Fitting a minibinder to an ATP-binding cassette domain

A phenylalanine lies in a loop of our target, just after a proline, with other greasy side chains nearby and charged ones around the edges. It marks the site we are trying to cover on an ATP-binding cassette domain-containing protein from Actinomycetes. Nobody has measured an affinity here: every structure and every outcome is a computed prediction.

Here is the target: MNVAPTAALWVDGIAAGYRGVPVLRGVSFEVAPGRVLGLVGPNGAGKSTLLDVVCGTLRPTAGRVWLFGRDITRLPVHRRARLGLGRTFQRLEPFTSLNIADNLLVAAEFGTRGTPPERLGRFRPRGPDVEAAPAGAGGETPAAVAHRLLRRFALVDFAGQPLSAVPTGVARLVEIARAMAAGARVLLLDEPSSGMSETQVLEFAATVRALRADGLSLVLVEHDPGLVAAVCDEVFELAVAADRVPG

And here is the starting binder, 92 residues long: MAQAKMYAAPIKAGMGVVKNSAKEYYEKNGNEEGKEFIKEAMELIEEGKKLEDKVEELSDSDDEEAIEKLMEKQAKHLERMAKLRLKIYRAQ

Co-folded model of the target and the binder:
Amino acid sequence: MNVAPTAALWVDGIAAGYRGVPVLRGVSFEVAPGRVLGLVGPNGAGKSTLLDVVCGTLRPTAGRVWLFGRDITRLPVHRRARLGLGRTFQRLEPFTSLNIADNLLVAAEFGTRGTPPERLGRFRPRGPDVEAAPAGAGGETPAAVAHRLLRRFALVDFAGQPLSAVPTGVARLVEIARAMAAGARVLLLDEPSSGMSETQVLEFAATVRALRADGLSLVLVEHDPGLVAAVCDEVFELAVAADRVPG
Amino acid sequence: MAQAKMYAAPIKAGMGVVKNSAKEYYEKNGNEEGKEFIKEAMELIEEGKKLEDKVEELSDSDDEEAIEKLMEKQAKHLERMAKLRLKIYRAQ
Repeated sequence: MNVAPTAALWVDGIAAGYRGVPVLRGVSFEVAPGRVLGLVGPNGAGKSTLLDVVCGTLRPTAGRVWLFGRDITRLPVHRRARLGLGRTFQRLEPFTSLNIADNLLVAAEFGTRGTPPERLGRFRPRGPDVEAAPAGAGGETPAAVAHRLLRRFALVDFAGQPLSAVPTGVARLVEIARAMAAGARVLLLDEPSSGMSETQVLEFAATVRALRADGLSLVLVEHDPGLVAAVCDEVFELAVAADRVPG
Repeated sequence: MAQAKMYAAPIKAGMGVVKNSAKEYYEKNGNEEGKEFIKEAMELIEEGKKLEDKVEELSDSDDEEAIEKLMEKQAKHLERMAKLRLKIYRAQ
């Protein structure tokens, strides 16, 4: 069944690996707009490798990736970001000395915001380089984007605090808000609950549900079955590939 | 190396932003502070291009130490660009 024209993200027949060692073999799934896909499986099954292929940091050996109906398989990372694909960082966070309001402002300023693929009708890329990013969606200034996201994520009371001074759960919310400030409409999250208390996981789950209701599409890599059950609309299980192909 | 490649997008966008905002400030105000903003922006752009070259150089590398050092430099560079942009914003 081909449902690519209506999917926010469609991964079709992806094969990939590192230095000749295959990790992914014929992986297919889709994420509908405004939905959360849980990506699960044992360690070593290639969950992070799949995120690398989707965000453009690893070239697949076979298959295609589609974002809002546009083939992005060969596009570089910054072009995918301009089209609304985002991923949070797990290591070495930038802007740790900036307060949260400035974090969001700079993310909106440095974001490669552009026209989402579904709004172009006939999408035709202009070339490998992009000009300075336009203002946020609907003509919002970066400052307006930052203020809106501070309110949306209930971060107003933290706005003046440096990112390094806030609780882990708040820091995770800021990471997601920065990705949205930069223009993400499909967001890839790699084990975002790591290091959270049970109470923080519940609060995070509530936030994810609210973002889904706002129309954000997510791929969530998680091992916590409670969080997956609470927020994911569908689950895709990734099996260990290579020489031990499961039946 | 995936994270180093992900930094390339905000680095490229940041270089454009600091360049354009410094130019706009100087065109409007014509003062010594505007000259300083342009000088700092051009230094950051030159550094950013070197970082982009390093990402390409290490693209298929398994040298974990070199990749970590690259990511450290990318994070510091991004923060310096952010600080410059904020200085220009506050000076307006």

That phenylalanine is the target's Phe95. The binder's first helix runs past target residues Thr57, His78, Phe89 and Phe110, while its third helix lies against Leu92, Phe95, Leu98 and Val106. Each variant makes one replacement in the binder and is compared with the template, meaning the best design so far.

For binding to the target, E72A is predicted to be inconsequential. Glu72, in the binder's third helix, only grazes the target's Leu92, and alanine does the same. The carboxylate apparently contributes little, and we keep the glutamate.

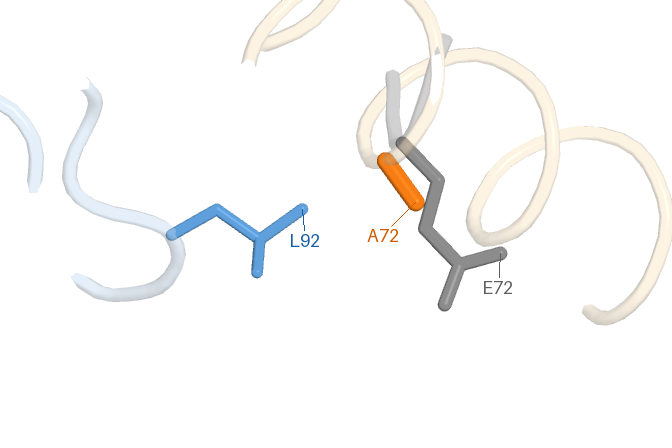
E72A beside the target's Leu92, with the old side chain in gray, the new one in orange and target residues in blue. Dashes in these pictures mark polar contacts in a single prediction; only those that persist from model to model count as bonds in the text.

The bottom line on D62E is that modelled binding is unaffected. Asp62, in a binder loop, rests against the target's Arg19, and the longer glutamate forms a salt bridge with it. That sounds attractive, but a charge pair in a loop may only trade favorable contacts with water for similar ones with protein. The template stays.

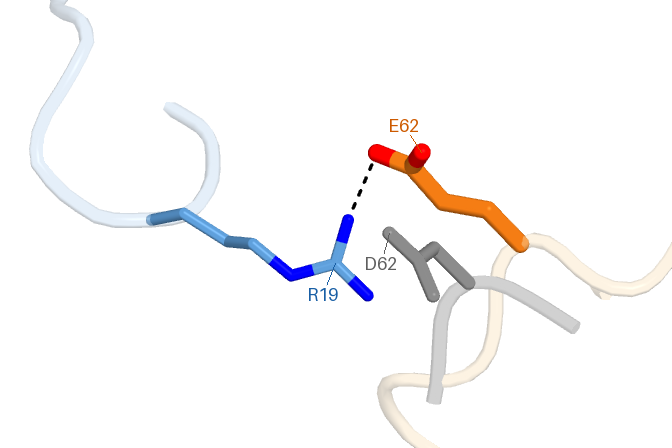
D62E with the target's Arg19.

Should K12R be adopted, the target is expected to be held about equally tightly. Lys12 of the binder's first helix brushes the target's Asp129, whereas arginine lies against the target's His78. Meanwhile the binder's Gln3 loses its packing and backbone hydrogen bond with the target's Arg91. Gain and loss may cancel, and lysine remains.

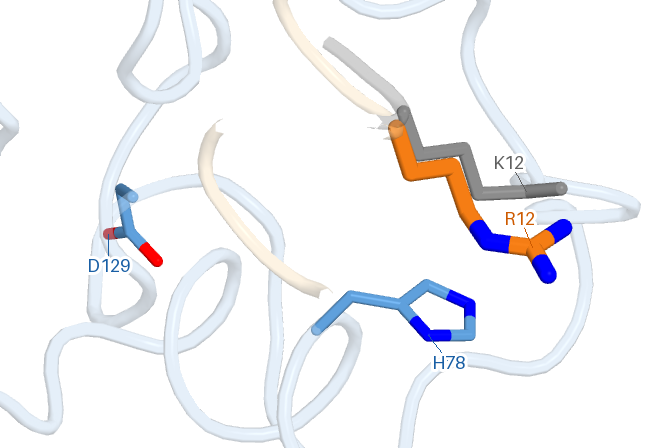
K12R with the target's His78 and Asp129.

Carrying P10M, the binder is essentially unchanged in predicted binding. Pro10, in the first helix, hardly reaches the target's Phe110. Methionine extends to the target's Phe89 and Phe95, and the binder's Ala9 picks up the target's Val77. However, the target's Arg91 loses its packing with binder Gln3 and its salt bridge with binder Glu68, which could offset the new hydrophobic contact. We leave the template alone.

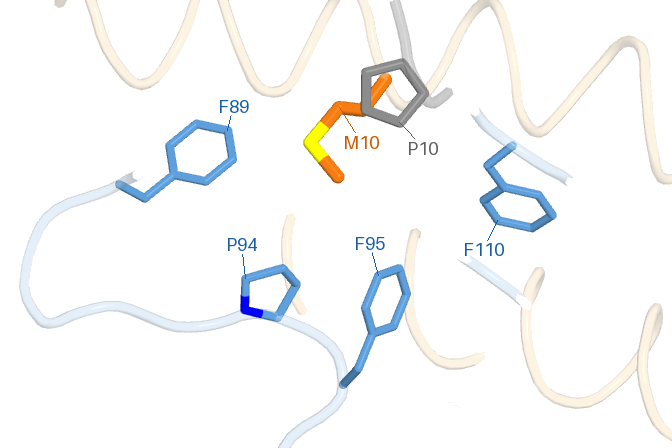
P10M among the target's Phe89, Pro94, Phe95 and Phe110.

The computed effect of L86V on binding, judged against the template, is a reduction. Leu86, in the binder's third helix, fits against the target's Leu98, Asp102 and Val106. Valine keeps only Asp102, and the binder's Lys83 also comes away from Leu98. A new hydrogen bond from binder Glu79 to the backbone of target Ser97 does not make up for it. The likely lesson is that this hydrophobic patch needs leucine's reach, so leucine stays.

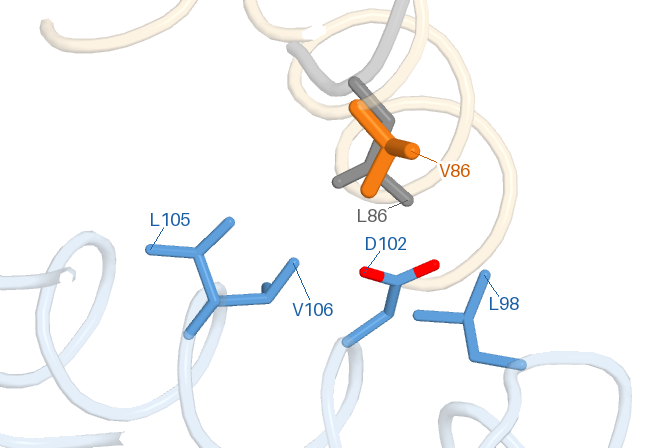
L86V facing the target's Leu98, Asp102, Leu105 and Val106.

For modelled binding, E79D is of little consequence. Glu79, in the binder's third helix, leans on the target's Phe95 and hydrogen bonds to its Ser97. The shorter aspartate instead bonds to the backbone of Phe95, and the binder's Gln3 again lets go of the target's Arg91. This loop seems to accept either acid, and we retain glutamate.

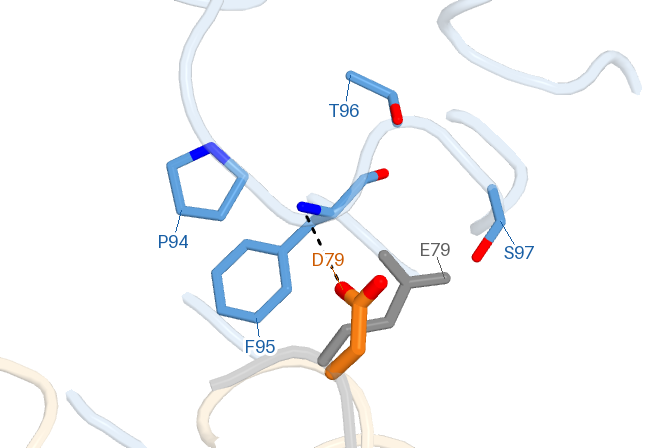
E79D along the target's Pro94, Phe95, Thr96 and Ser97.

With E72R, the bottom line is no real change in predicted binding. Arginine makes fuller contact with the target's Leu92 than the binder's glutamate does. Since acidic, small and basic side chains all fare alike, position 72 looks peripheral. The template is unchanged.

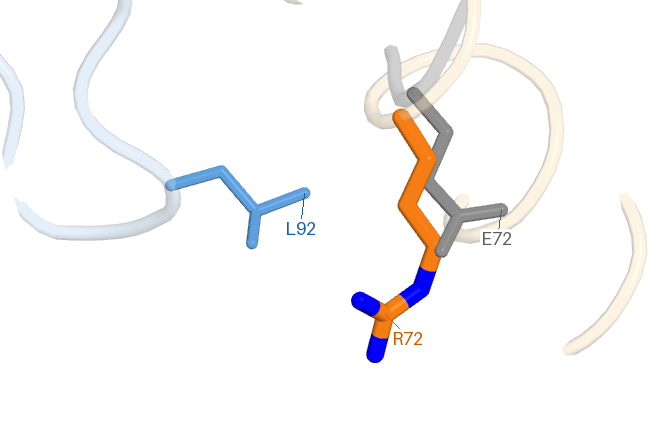
E72R next to the target's Leu92.

Adopt P10L, and the target is expected to be held more tightly. Where the binder's proline only skims the target's Phe110, leucine settles against both Phe95 and Phe110. Binder Ala9 gains target Val77, although binder Met6 leaves target Cys55, Thr57 and Val77. Methionine also removes the proline and reaches Phe95 without any benefit, so neither feature alone explains the gain. Perhaps leucine's branched shape better fills the space between these two rings while sparing the contacts to the target's Arg91. This variant becomes the template.

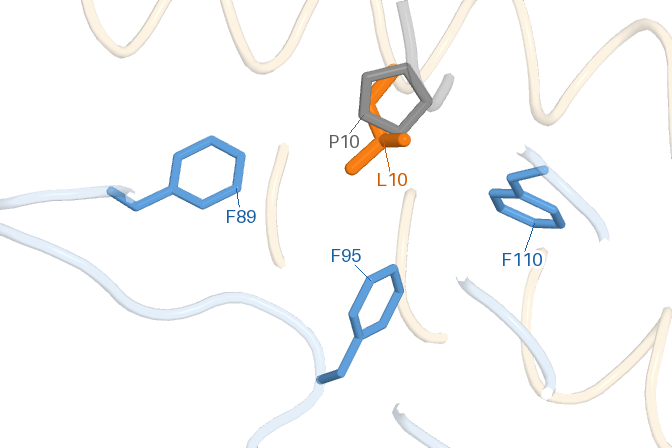
P10L with the target's Phe89, Phe95 and Phe110.

Carrying M6Q, the binder is improved in predicted binding over that new template. Met6, in the first helix, now lies against the target's Arg87 and Phe89. Glutamine keeps Phe89 and exchanges Arg87 for the target's Cys55. An amide of similar length may suit this partly polar spot, but no new hydrogen bond appears, and the contacts do not really account for the gain. We carry Gln6 forward alongside Leu10.

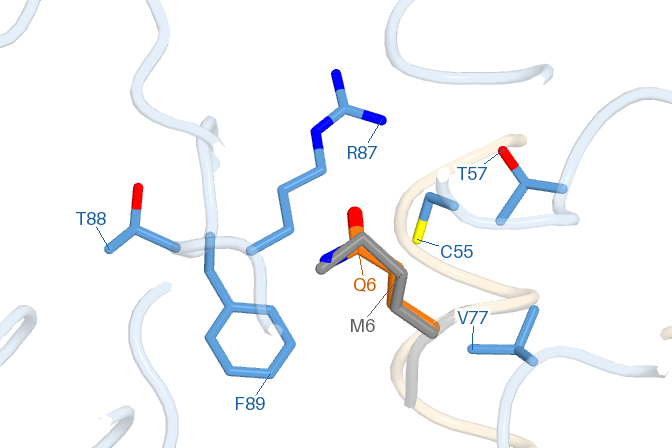
M6Q among the target's Cys55, Thr57, Val77, Arg87, Thr88 and Phe89.

The effect of K12H on computed binding is neutral. In the present template the binder's Lys12 already rests on the target's His78, and histidine does likewise. Elsewhere, binder Gln6 loses target Cys55, and binder Asp60 loses a backbone hydrogen bond to target Arg19. Neither arginine nor histidine has offered an advantage here, so we keep lysine.

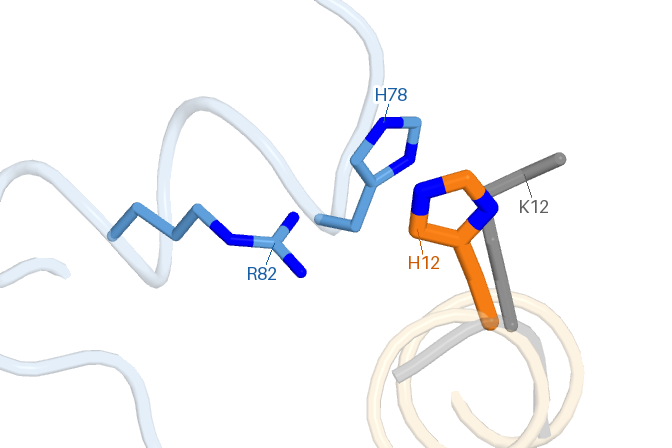
K12H near the target's His78 and Arg82.

For binding to the target, N20I makes no appreciable difference in the prediction. Asn20, farther along the binder's first helix, has no consistent partner, and isoleucine just brushes the target's Arg113. A hydrophobic side chain presumably earns little with so little to bury it against. Asparagine stays.

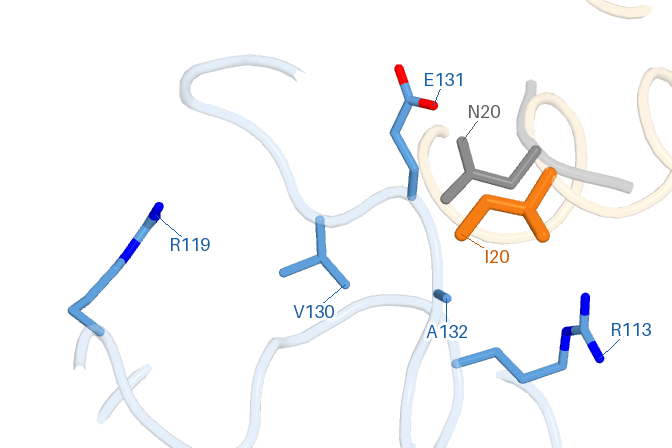
N20I with the target's Arg113, Arg119, Val130, Glu131 and Ala132.

The bottom line on A82G is that predicted binding holds about level. The methyl group of Ala82, in the binder's third helix, nestles against the target's Phe95 and Val106. Glycine makes only glancing contact with these and with Phe110. The binder's Glu79, however, gains hydrogen bonds to the backbone of target Phe95 and Thr96, which may compensate. We keep alanine.

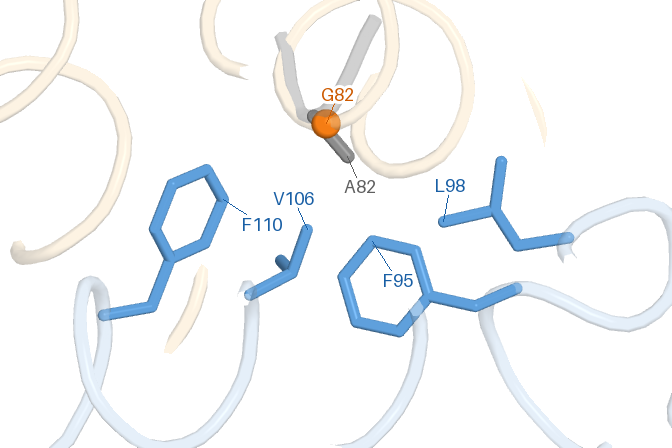
A82G facing the target's Phe95, Leu98, Val106 and Phe110.

Should E24W be adopted, the modelled grip on the target would be about the same. Glu24, in the binder's first helix, has no lasting contact in this template. Tryptophan spreads over the target's Thr115, Pro116 and Arg119, and binder Asn20 gains a hydrogen bond to the backbone of target Arg113. The added contact brings no evident reward, possibly because this stretch is mobile or exposed. The template stands.

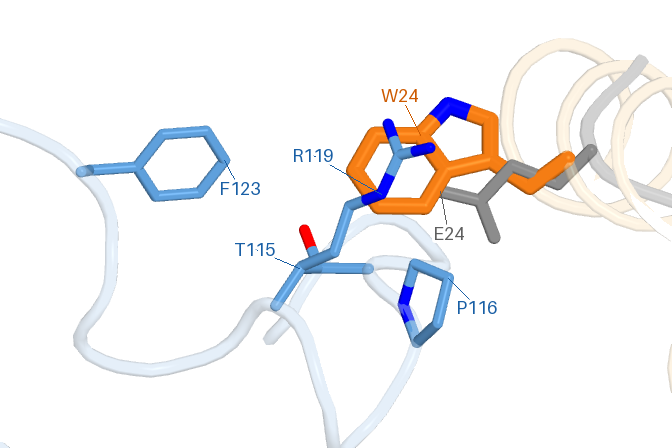
E24W with the target's Thr115, Pro116, Arg119 and Phe123.

Carrying R85Y, the binder is predicted to bind better than the template. Arg85, in the third helix, forms a salt bridge with the target's Glu109. Tyrosine hydrogen bonds to that same glutamate and lies against both it and the target's Leu105. The ring plausibly adds hydrophobic burial while the hydroxyl still satisfies the acid. The gain comes even though binder Ser61 loses a backbone hydrogen bond to target Arg19 and binder Ala75 leaves target Leu92. Tyr85 joins the template.

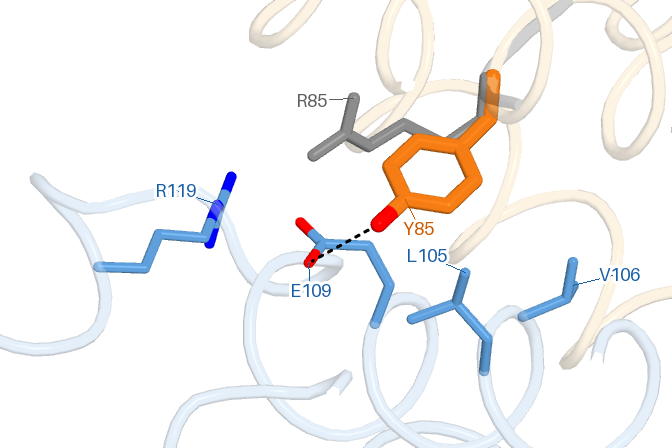
R85Y with the target's Leu105, Val106, Glu109 and Arg119.

The predicted effect of D60K, judged against this template, is neutral. Asp60, in the binder's loop, makes a backbone hydrogen bond with the target's Arg19. Lysine scarcely meets that arginine, but the neighboring binder residue Ser61 takes up a backbone bond to it. That handover may explain why reversing the charge is tolerated. Aspartate remains.

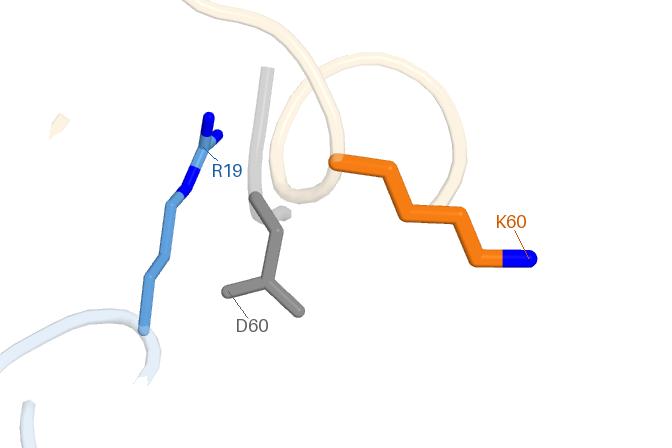
D60K beside the target's Arg19.

The best design therefore carries M6Q+P10L+R85Y. Its predicted binding is far better than that of the starting binder, and its interface is modelled with confidence.

Here is its sequence: MAQAKQYAALIKAGMGVVKNSAKEYYEKNGNEEGKEFIKEAMELIEEGKKLEDKVEELSDSDDEEAIEKLMEKQAKHLERMAKLYLKIYRAQ

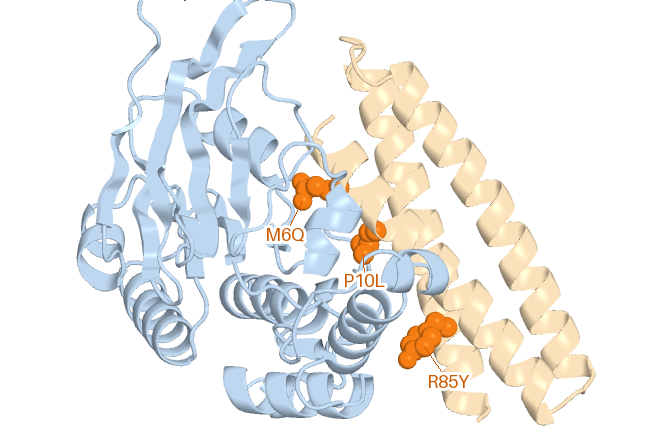
The whole final complex, with the target in pale blue, the binder in pale orange and the side chains that differ from the start as orange spheres.

So what does this target want? The predictions favor well-fitted hydrophobic side chains at the center: leucine at binder position 10 against the target's Phe95 and Phe110, and leucine at 86 against its Leu98, Leu105 and Val106. They favor tyrosine at 85, covering target Leu105 while bonding to Glu109, and glutamine at 6 beside target Cys55 and Phe89. Around these, the final model has binder Gln3, Lys5 and Tyr7 bonding to the target's backbone, and binder Glu68 and Arg90 pairing with target Arg91 and Asp102, though none of those binder positions is varied here.

The predictions advise against shortening Leu86 to valine, and against assuming that any hydrophobic residue will do at position 10. They offer no reward for the changes of charge or bulk tried at binder positions 12, 20, 24, 60, 62 and 72, nor for trimming 79 or 82. On this surface, a close fit to the hydrophobic center appears to count for more than extra contacts at the rim.